# Antibody variants against Escherichia coli YqiB

Target, the uncharacterized protein YqiB of E. coli O157:H7: MKRYTPDFPEMMRLCEMNFSQLRRLLPRNDAPGETVSYQVANAQYRLTIVESTRYTTLVTIEQTAPAISYWSLPSMTVRLYHDAMVAEVCSSQQIFRFKARYDYPNKKLHQRDEKHQINQFLADWLRYCLAHGAMAIPVY

Starting antibody Fv: VH: QVQLVQSGAEVKKPGASVKVSCKAFGYTFTQYDMHWVRQAPGQGLEWVGWIFPHAGITRYAQKFQGRVTMTRDTSISTAYMELSRLRSDDTAVYYCARFPIFFFSPNNDYWGQGTMVTVSS VL: DIQMTQSPSSVSASVGDRVTIACQASQSVYNYLNWYQQRPGKAPQLLIYKASNLQSGVPSRFSGSGSGTDFTLTINSLQPEDFATYYCQQDFFSPYTFGGGTKLEIK

A model of the two together, with the target as the first chain:
């Protein structure tokens, strides 16, 4: 078995990709409290601007439908750094519940590098949105 | 547990159409994309397209645009691939497959047994 | 569509040898690159996903590396059951295209 060693260039490429894709889904108005919701395949997600400055934007991502726990995306808080053009997950509240449901390499990767793993989840979610066509839904 | 069972071999004339079925067992059919991949005799794998059964969303390789239609019947957990205006170079084994996705477990791939489609005059 | 180019198209090797197979994407697929093994007369089977992660049950003599556009599958200490055809596939952006394949033959 290969010895695990963090790969900083790989982490940087991952965060650059996350920035590029996530910015496409943000609300046009970036004032704190602004939201946008998407239908993606059979699920709905909400992105909320928590903080916005010239240099960073802090956004939360949460699944709003369905409520079935087996398919729930963990709530994620993501910081976008505009000058560096990277996005990174600042926290995840339920990563171990996703690991219990996903046979993605979660058990072994979680034990090695949680920061890299959670940003990989964000990347996988963004790729999923693009593949299935995220459709904005009206705000009520 | 997970099993994909395809319809039987077909022989067609050029210009005809073929519709191959793929019945899914052992998992929630509507939650996973179904892919179609073909392999001409002695040749490599060629991705044809996918369908997401819940919404019926499809994507096709450019080569097949306008000739392939992927559908499904969620009441019987069955995906279909129809290829029209057949040519002799469409002779191949056609596989359905479920590839891993990042939100769901398990992360194994599953393939049907393959359906030979022969196009000859 | 993203084009996937494999090299070599075939390789002859002996049991115990080390073999390296290359795959190149026409544009970046980041780490969304899979490797499949196909034995004669069988459906393909996933070997490696996300460039370097071994599928459950795959022997540790298999390894994958690379990111972006250039990827490598390495088989250390070939075994008789490893003589098969190997395909890369990108799953970053639909359509999820395969490489042309590399046939590994016993010498």
């Amino acid at each position: 078995m290969k010895r695990y060693t963090p790969d900083f260039p790989e982490m940087m490429r991952l965060c650059e990709m996350n920035f590029s894709q996530l910015r496409r889904l943000l609300p046009r108005n970036d004032a704190p409290g602004e939201t946008v919701s998407y239908q993606v395949a059979n699920a709905q997600y909400r992105l909320t601007i928590v903080e916005s400055t010239r240099y960073t934007t802090l956004v939360t991502i949460e699944q709003t439908a369905p409520a079935i726990s087996y398919w729930s995306l963990p709530s994620m808080t993501v910081r976008l750094y505009h000058d560096a053009m990277v996005a990174e997950v600042c926290s995840s509240q339920q990563i171990f519940r996703f690991k219990a449901r996903y046979d993605y390499p979660n058990k072994k990767l979680h034990q090695r590098d949680e920061k890299h793993q959670i940003n990989q989840f964000l990347a996988d979610w963004l790729r999923y949105c693009l593949a299935h066509g995220a459709m904005a839904i009206p705000v009520y | 547990q997970v099993q994909l069972v395809q319809s039987g071999a077909e022989v067609k004339k050029p210009g005809a159409s073929v519709k191959v079925s793929c019945k899914a067992f052992g998992y929630t059919f509507t939650q996973y994309d179904m892919h179609w991949v073909r392999q001409a005799p002695g040749q490599g794998l060629e991705w044809v397209g996918w369908i997401f059964p819940h919404a019926g969303i499809t994507r096709y390789a450019q080569k097949f645009q306008g000739r392939v239609t992927m559908t499904r019947d969620t009441s019987i957990s069955t995906a279909y691939m129809e290829l029209s205006r057949l040519r002799s170079d469409d002779t191949a084994v056609y596989y359905c497959a479920r590839f891993p996705i990042f939100f769901f477990s398990p992360n194994n791939d599953y393939w049907g047994q393959g359906t030979m489609v022969t196009v000859s005059s | 569509d993203i084009q996937m180019t494999q090299s070599p198209s075939s390789v002859s090797a002996s049991v115990g040898d080390r073999v390296t197979i290359a795959c190149q994407a026409s544009q970046s697929v980041y780490n969304y690159l899979n490797w499949y093994q196909q034995r004669p007369g069988k459906a393909p089977q996933l070997l490696i996903y996300k460039a370097s992660n071994l599928q459950s049950g795959v022997p540790s003599r298999f390894s994958g590396s690379g990111s972006g556009t250039d990827f490598t599958l390495t088989i250390n200490s070939l075994q008789p059951e490893d003589f098969a055809t190997y395909y890369c596939q990108q799953d970053f952006f639909s359509p999820y295209t395969f490489g042309g394949g590399t046939k590994l033959e016993i010498k």

The site centres on a helical stretch of YqiB from Q120 to H132, which mixes charged D124 and R127 with aromatic W125 and Y128. Helical M17 and loop residues A41, N42 and W71 also lie under the antibody.

Numbering is sequential along each chain. Antibody residues are marked VH or VL, and unmarked residues belong to the target. All structures and binding effects described here are computed, not measured.

## Mutant 1

What does VH F103M + VL K50L + VL F92Q do to the starting design?

Predicted affinity falls sharply, and no reliable pose emerges. The edits remove a CDR-H3 ring lying against W125 and Y128, a CDR-L2 salt bridge to D124, and a CDR-L3 ring on M17. Their separate costs are unknown.

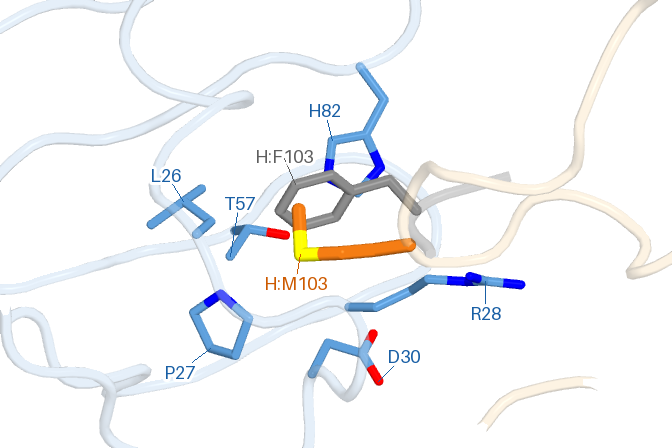
VH F103M with target L26, P27 and R28, showing the old side chain in gray, the new in orange and target residues in blue. Dashes in these pictures mark polar contacts in a single prediction; some don't hold up in repeat predictions, and the text doesn't count them.

## Mutant 2

How does VL F93P, in CDR-L3, fare?

Predicted affinity is about the same, so the starting design remains the current lead. Neither side chain touches the target consistently. The pose shifts, with VL D91 gaining a salt bridge to R127 while VL F92 leaves M17, changes that may offset each other.

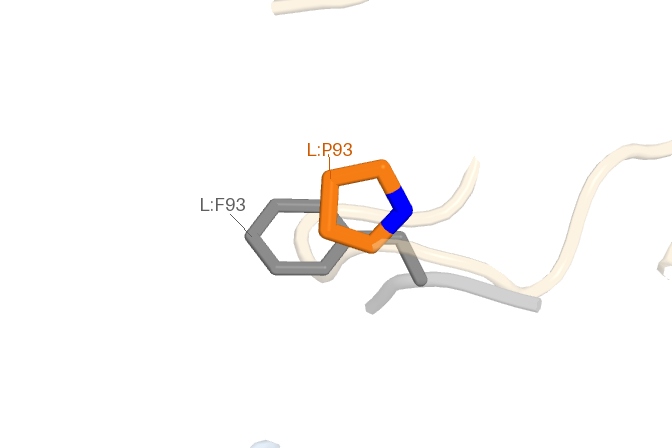
VL F93P, with no target residue near enough to draw.

## Mutant 3

What comes of VH F104M, in CDR-H3?

It is level with the current lead by the score and is not kept. Methionine rests against W71 as phenylalanine does, suggesting that this contact does not need an aromatic ring.

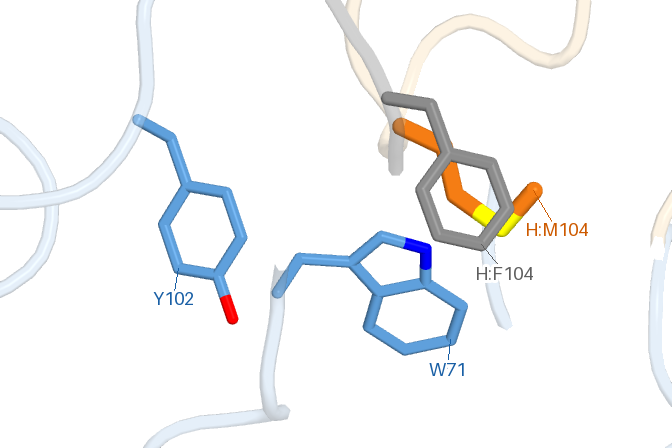
VH F104M beside target W71 and Y102.

## Mutant 4

How does VH Q31D + VH F102Y + VH F103V compare?

It is predicted to bind about as tightly and is set aside. In CDR-H1, VH D31 trades packing on W71 for a hydrogen bond to N42. VH Y102 lies against D124 and R127, which the phenylalanine only grazes. VH V103 adds F121 and D124 to its position's contacts, but VH F104 loses W71.

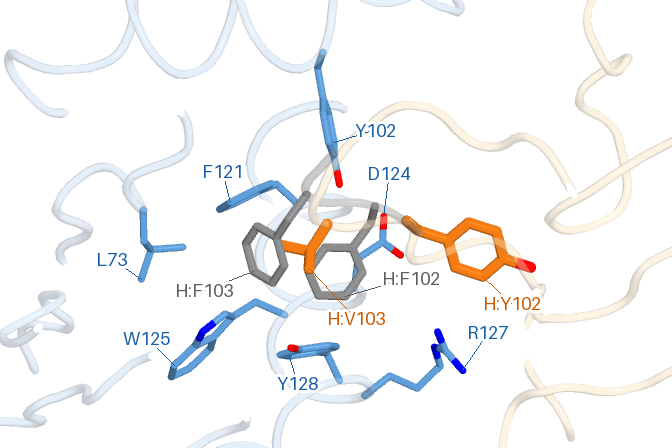
VH F103V + VH F102Y among target F121, D124, W125, R127 and Y128.

## Mutant 5

What about VH F103V alone?

This mutant is expected to be a weaker binder. Its pose is uncertain, but valine may cover W125 and Y128 less well than the larger ring. The companion edits in mutant 4 apparently make up for that cost.

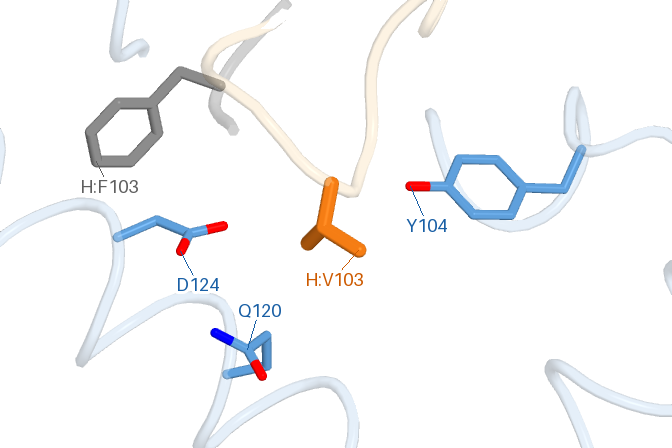
VH F103V with target Y104, Q120 and D124.

## Mutant 6

What is the effect of VH D33V, in CDR-H1?

Predicted affinity is far lower. The aspartate hydrogen-bonds to H132, which a valine side chain cannot do, and the mutant has no dependable pose. As the only edit, it suggests that a polar partner for H132 matters here.

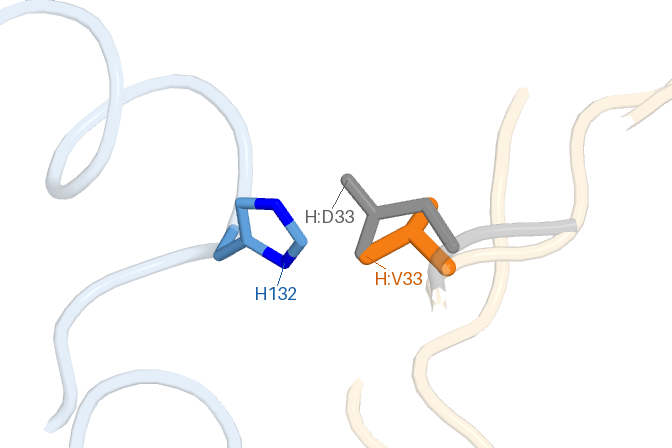
VH D33V with target H132.

## Mutant 7

Where does VH F52D + VL Y32F stand?

It is far inferior by the score and cannot be placed reliably on the target. In CDR-H2, a charge replaces the ring that covers A41 and H132. In CDR-L1, VL Y32, a hydrogen-bond partner of Q120 and D124, loses its hydroxyl. Either edit could be responsible.

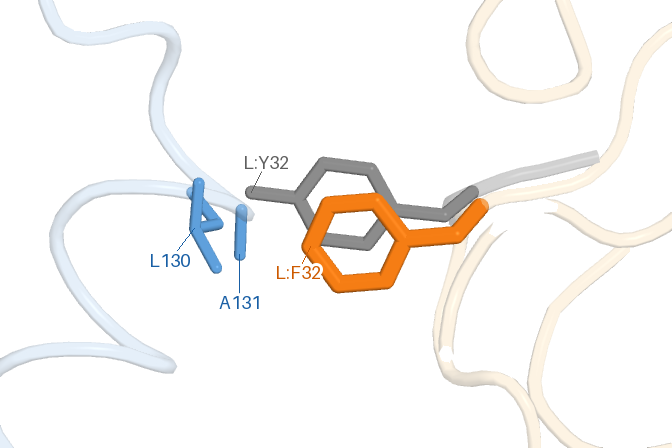
VL Y32F with target L130 and A131.

## Mutant 8

What happens with VH I57Q, in CDR-H2?

Predicted affinity rises, and this mutant becomes the current lead. Isoleucine only brushes H132, whereas glutamine lies against it and hydrogen-bonds to its backbone, a plausible benefit of an amide at a helix end. The pose also shifts, taking VH F103 off W125 and Y128, so the new bond may not be the whole explanation.

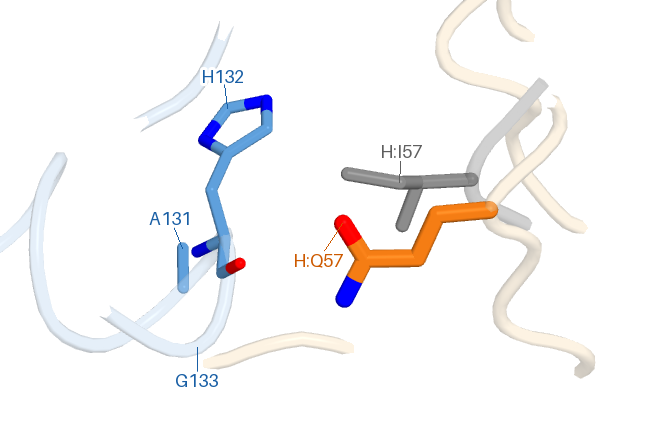
VH I57Q beside target A131, H132 and G133.

## Mutant 9

How does the current lead respond to VH Q31S + VH F102Y + VH F103V?

Predicted affinity hardly moves, and the edits are dropped. In a shifted pose, VH S31 hydrogen-bonds to N42 in place of packing on Y70. VH Y102 gains R127 but gives up W71 and W125, while VH V103 settles against F121, D124 and W125. These exchanges seem to balance.

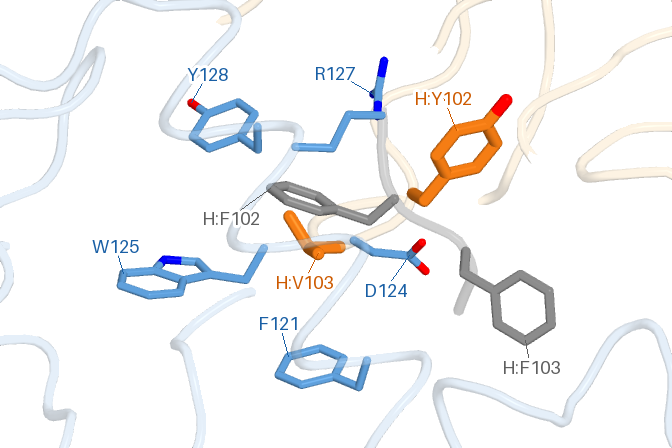
VH F103V + VH F102Y with target F121, D124, W125 and R127.

## Mutant 10

What does VL F93P do now that VH Q57 is present?

It is probably inferior by the score and is not kept. Proline reaches R127 and A131, but the pose moves and VH F102 loses W71 and D124. The local gain may not repay the disturbance to CDR-H3.

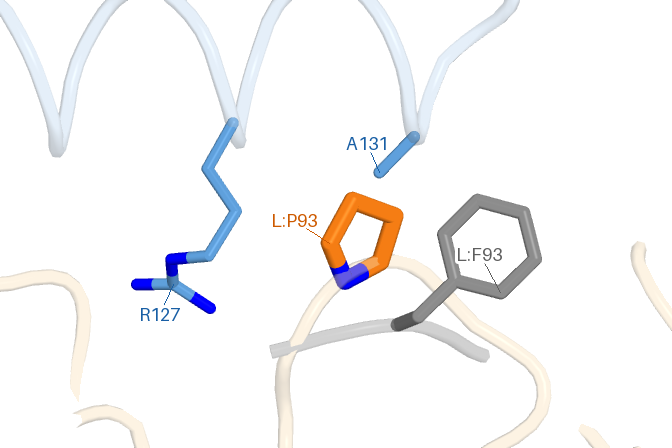
VL F93P beside target R127 and A131.

## Mutant 11

What follows from VH H54G + VH A55N, in CDR-H2?

The mutant is predicted to bind more tightly and takes over as the current lead. The contacts do not explain why: histidine's hydrogen bond to N42 disappears, VH G54 only skims N42, and VH N55 scarcely reaches A41. Glycine and asparagine both suit tight turns, so the pair might ease the loop's shape.

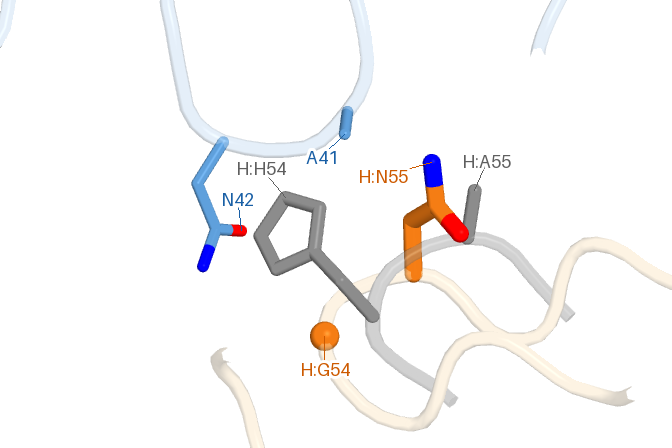
VH H54G + VH A55N beside target A41 and N42.

## Mutant 12

How does VH Q31D + VH F102Y + VH P106D fare?

Predicted affinity is higher, and all three edits join the current lead. Where glutamine rests on W71, VH D31 hydrogen-bonds to N42, Y70 and W71, whose side chains can all donate to a carboxylate. VH Y102 keeps the contact with D124, and neither VH P106 nor VH D106 engages the target steadily. The new bonds are a plausible cause, though no edit is tested alone.

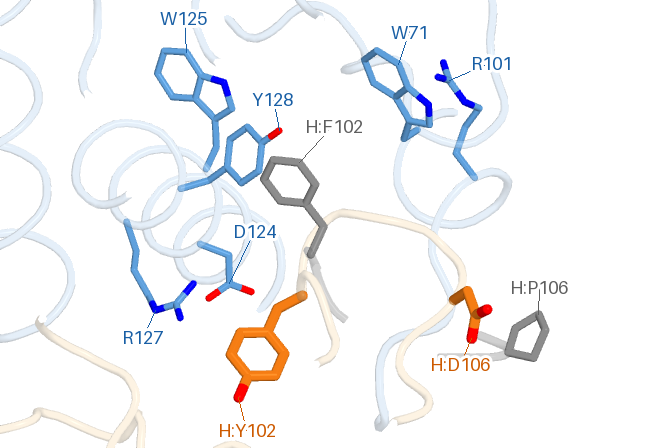
VH F102Y + VH P106D with target W71, D124, R127 and Y128.

## Mutant 13

What does VH F104G change?

Predicted affinity is essentially unchanged, and phenylalanine stays. Glycine gives up the packing on W71 and only grazes target Y102, while VH D31 gains contacts with S69 and Y70. The ring appears dispensable in this setting.

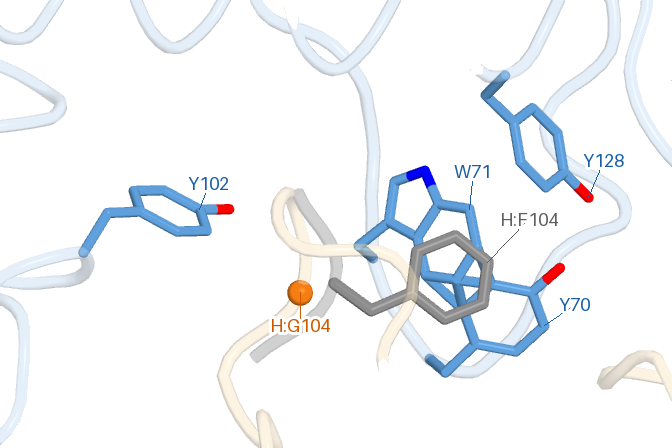
VH F104G with target Y70, W71, Y102 and Y128.

## Mutant 14

What comes of VH I101D + VL V29I + VL F93D?

The mutant is predicted to bind more weakly. In CDR-H3, aspartate loses most of isoleucine's contact with Y128, and a charge probably suits that aromatic surface poorly. VL D93 gains a salt bridge to R127, though VL D91 loses its backbone bond there. VL I29, like the valine, makes no lasting contact. The cost cannot be assigned to one edit.

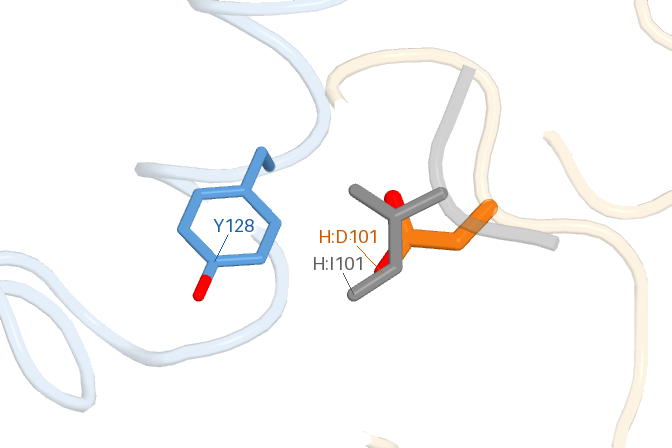
VH I101D beside target Y128.

## Mutant 15

How does VH D31Y compare with the current lead?

The two are about equal by the score, and aspartate stays. Tyrosine replaces the hydrogen bonds to N42, Y70 and W71 with packing against N42 and W71. These target loops seem to accept either kind of contact.

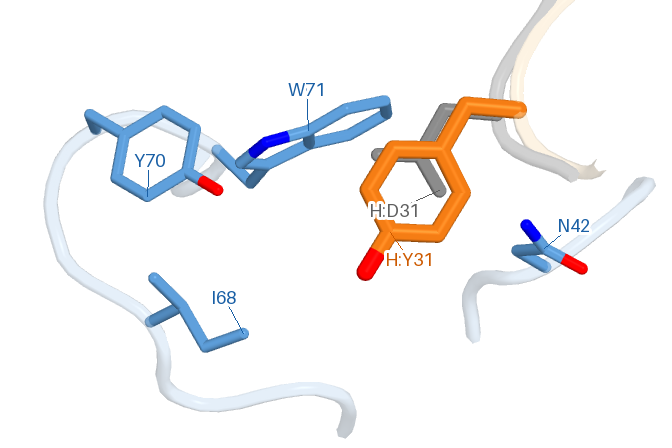
VH D31Y among target N42, I68, Y70 and W71.

## Mutant 16

What happens with VL D91Y + VL Y96I, both in CDR-L3?

Predicted affinity falls steeply, with no trustworthy pose. VL D91 holds R127 through a salt bridge and a backbone hydrogen bond, while VL Y96 only brushes R127 and A131. Swapping the charge for a bulky ring is the likelier cause, though the second edit may contribute.

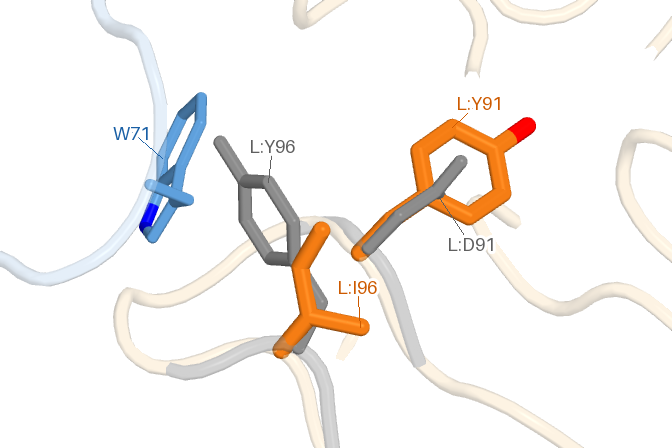
VL D91Y + VL Y96I with target W71.

## Mutant 17

What is the effect of VH Y102R + VL Y32E?

This is expected to be a much weaker binder, and its placement is unresolved. In the current lead, VH Y102 lies on D124, while VL Y32 hydrogen-bonds to Q120 and D124 and rests against R127. The new charges look complementary to D124 and R127, but together they apparently cannot replace the fit of the rings.

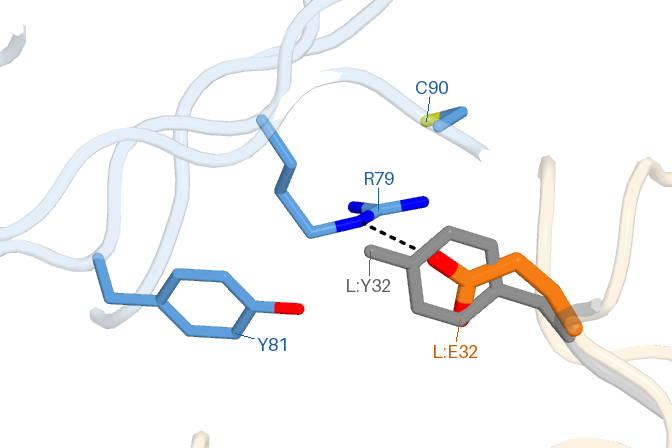
VL Y32E with target R79, Y81 and C90.

## Mutant 18

Where does VH Q57N + VH Y102N + VL Y96L stand?

Its predicted affinity is much lower. VH N57, one methylene shorter than glutamine, loses both the packing and the backbone bond with H132. VH N102 still meets D124, and VL L96 loses light contacts with R127 and A131. Lost reach toward H132 fits mutant 8, but all three edits may share the cost.

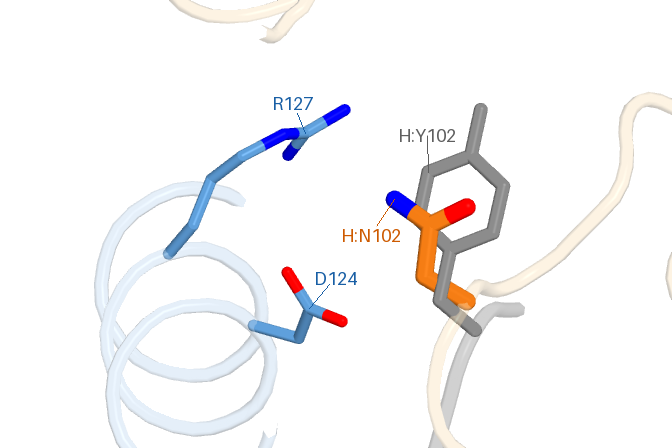
VH Y102N beside target D124 and R127.

## Mutant 19

What does VH D31M + VL N53I do?

It is inferior by the score, so the current lead stands. Methionine lies against W71 without aspartate's hydrogen bonds, while VL I53 brings a previously unengaged CDR-L2 position onto R3 and Y104. Since VH D31Y sheds the same bonds at no clear cost, their loss alone does not explain the result.

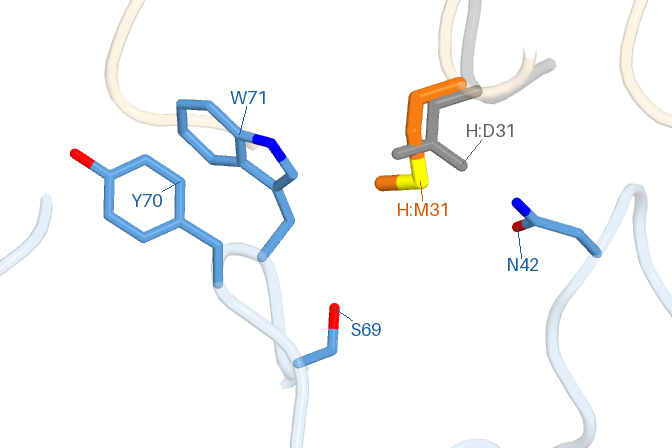
VH D31M among target N42, S69, Y70 and W71.

## Which design ranks highest?

Mutant 12 is the best overall, with a predicted affinity far higher than the start's and a confidently modelled interface. It carries VH Q31D + VH H54G + VH A55N + VH I57Q + VH F102Y + VH P106D, with VL unchanged.

Final sequences: VH: QVQLVQSGAEVKKPGASVKVSCKAFGYTFTDYDMHWVRQAPGQGLEWVGWIFPGNGQTRYAQKFQGRVTMTRDTSISTAYMELSRLRSDDTAVYYCARFPIYFFSDNNDYWGQGTMVTVSS VL: DIQMTQSPSSVSASVGDRVTIACQASQSVYNYLNWYQQRPGKAPQLLIYKASNLQSGVPSRFSGSGSGTDFTLTINSLQPEDFATYYCQQDFFSPYTFGGGTKLEIK

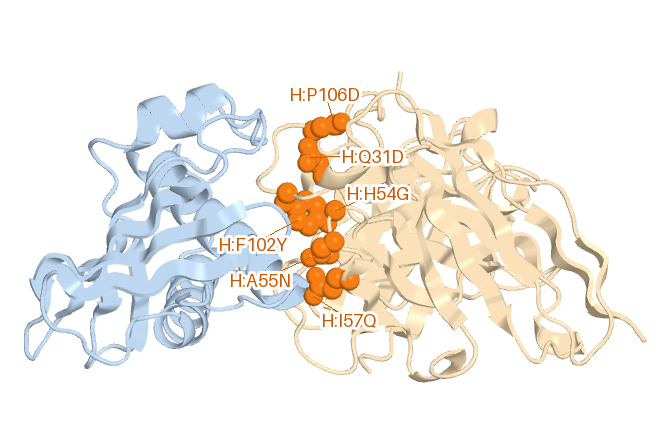
The final complex, with the target in pale blue, the antibody in pale orange and side chains that differ from the start as orange spheres.

## What does YqiB want from a binder?

The predictions favor surrounding H132 with polar and aromatic partners: aspartate at VH 33, a glutamine at VH 57 long enough to reach the target backbone, and the rings of VH W50 and VH F52. Along the same helix, they favor pairing VL K50 with D124 and VL D91 with R127, beside the ring and hydroxyl of VL Y32, although these three are tested only in combination with other edits.

Hydrophobic VH I101 and VH F103 cover the patch around Y128, while VL Y30 and VL F92 cover M17. Near the target's loops, aspartate or tyrosine serves at VH 31, and glycine with asparagine is favored at VH 54 and 55. VH 104 tolerates methionine or even glycine.

The predictions argue against valine at VH 33, against shrinking VH F103 on its own, and against combinations that shorten VH Q57, put a charge at VH 52 or VH 101, replace VL Y32, or remove either salt bridge.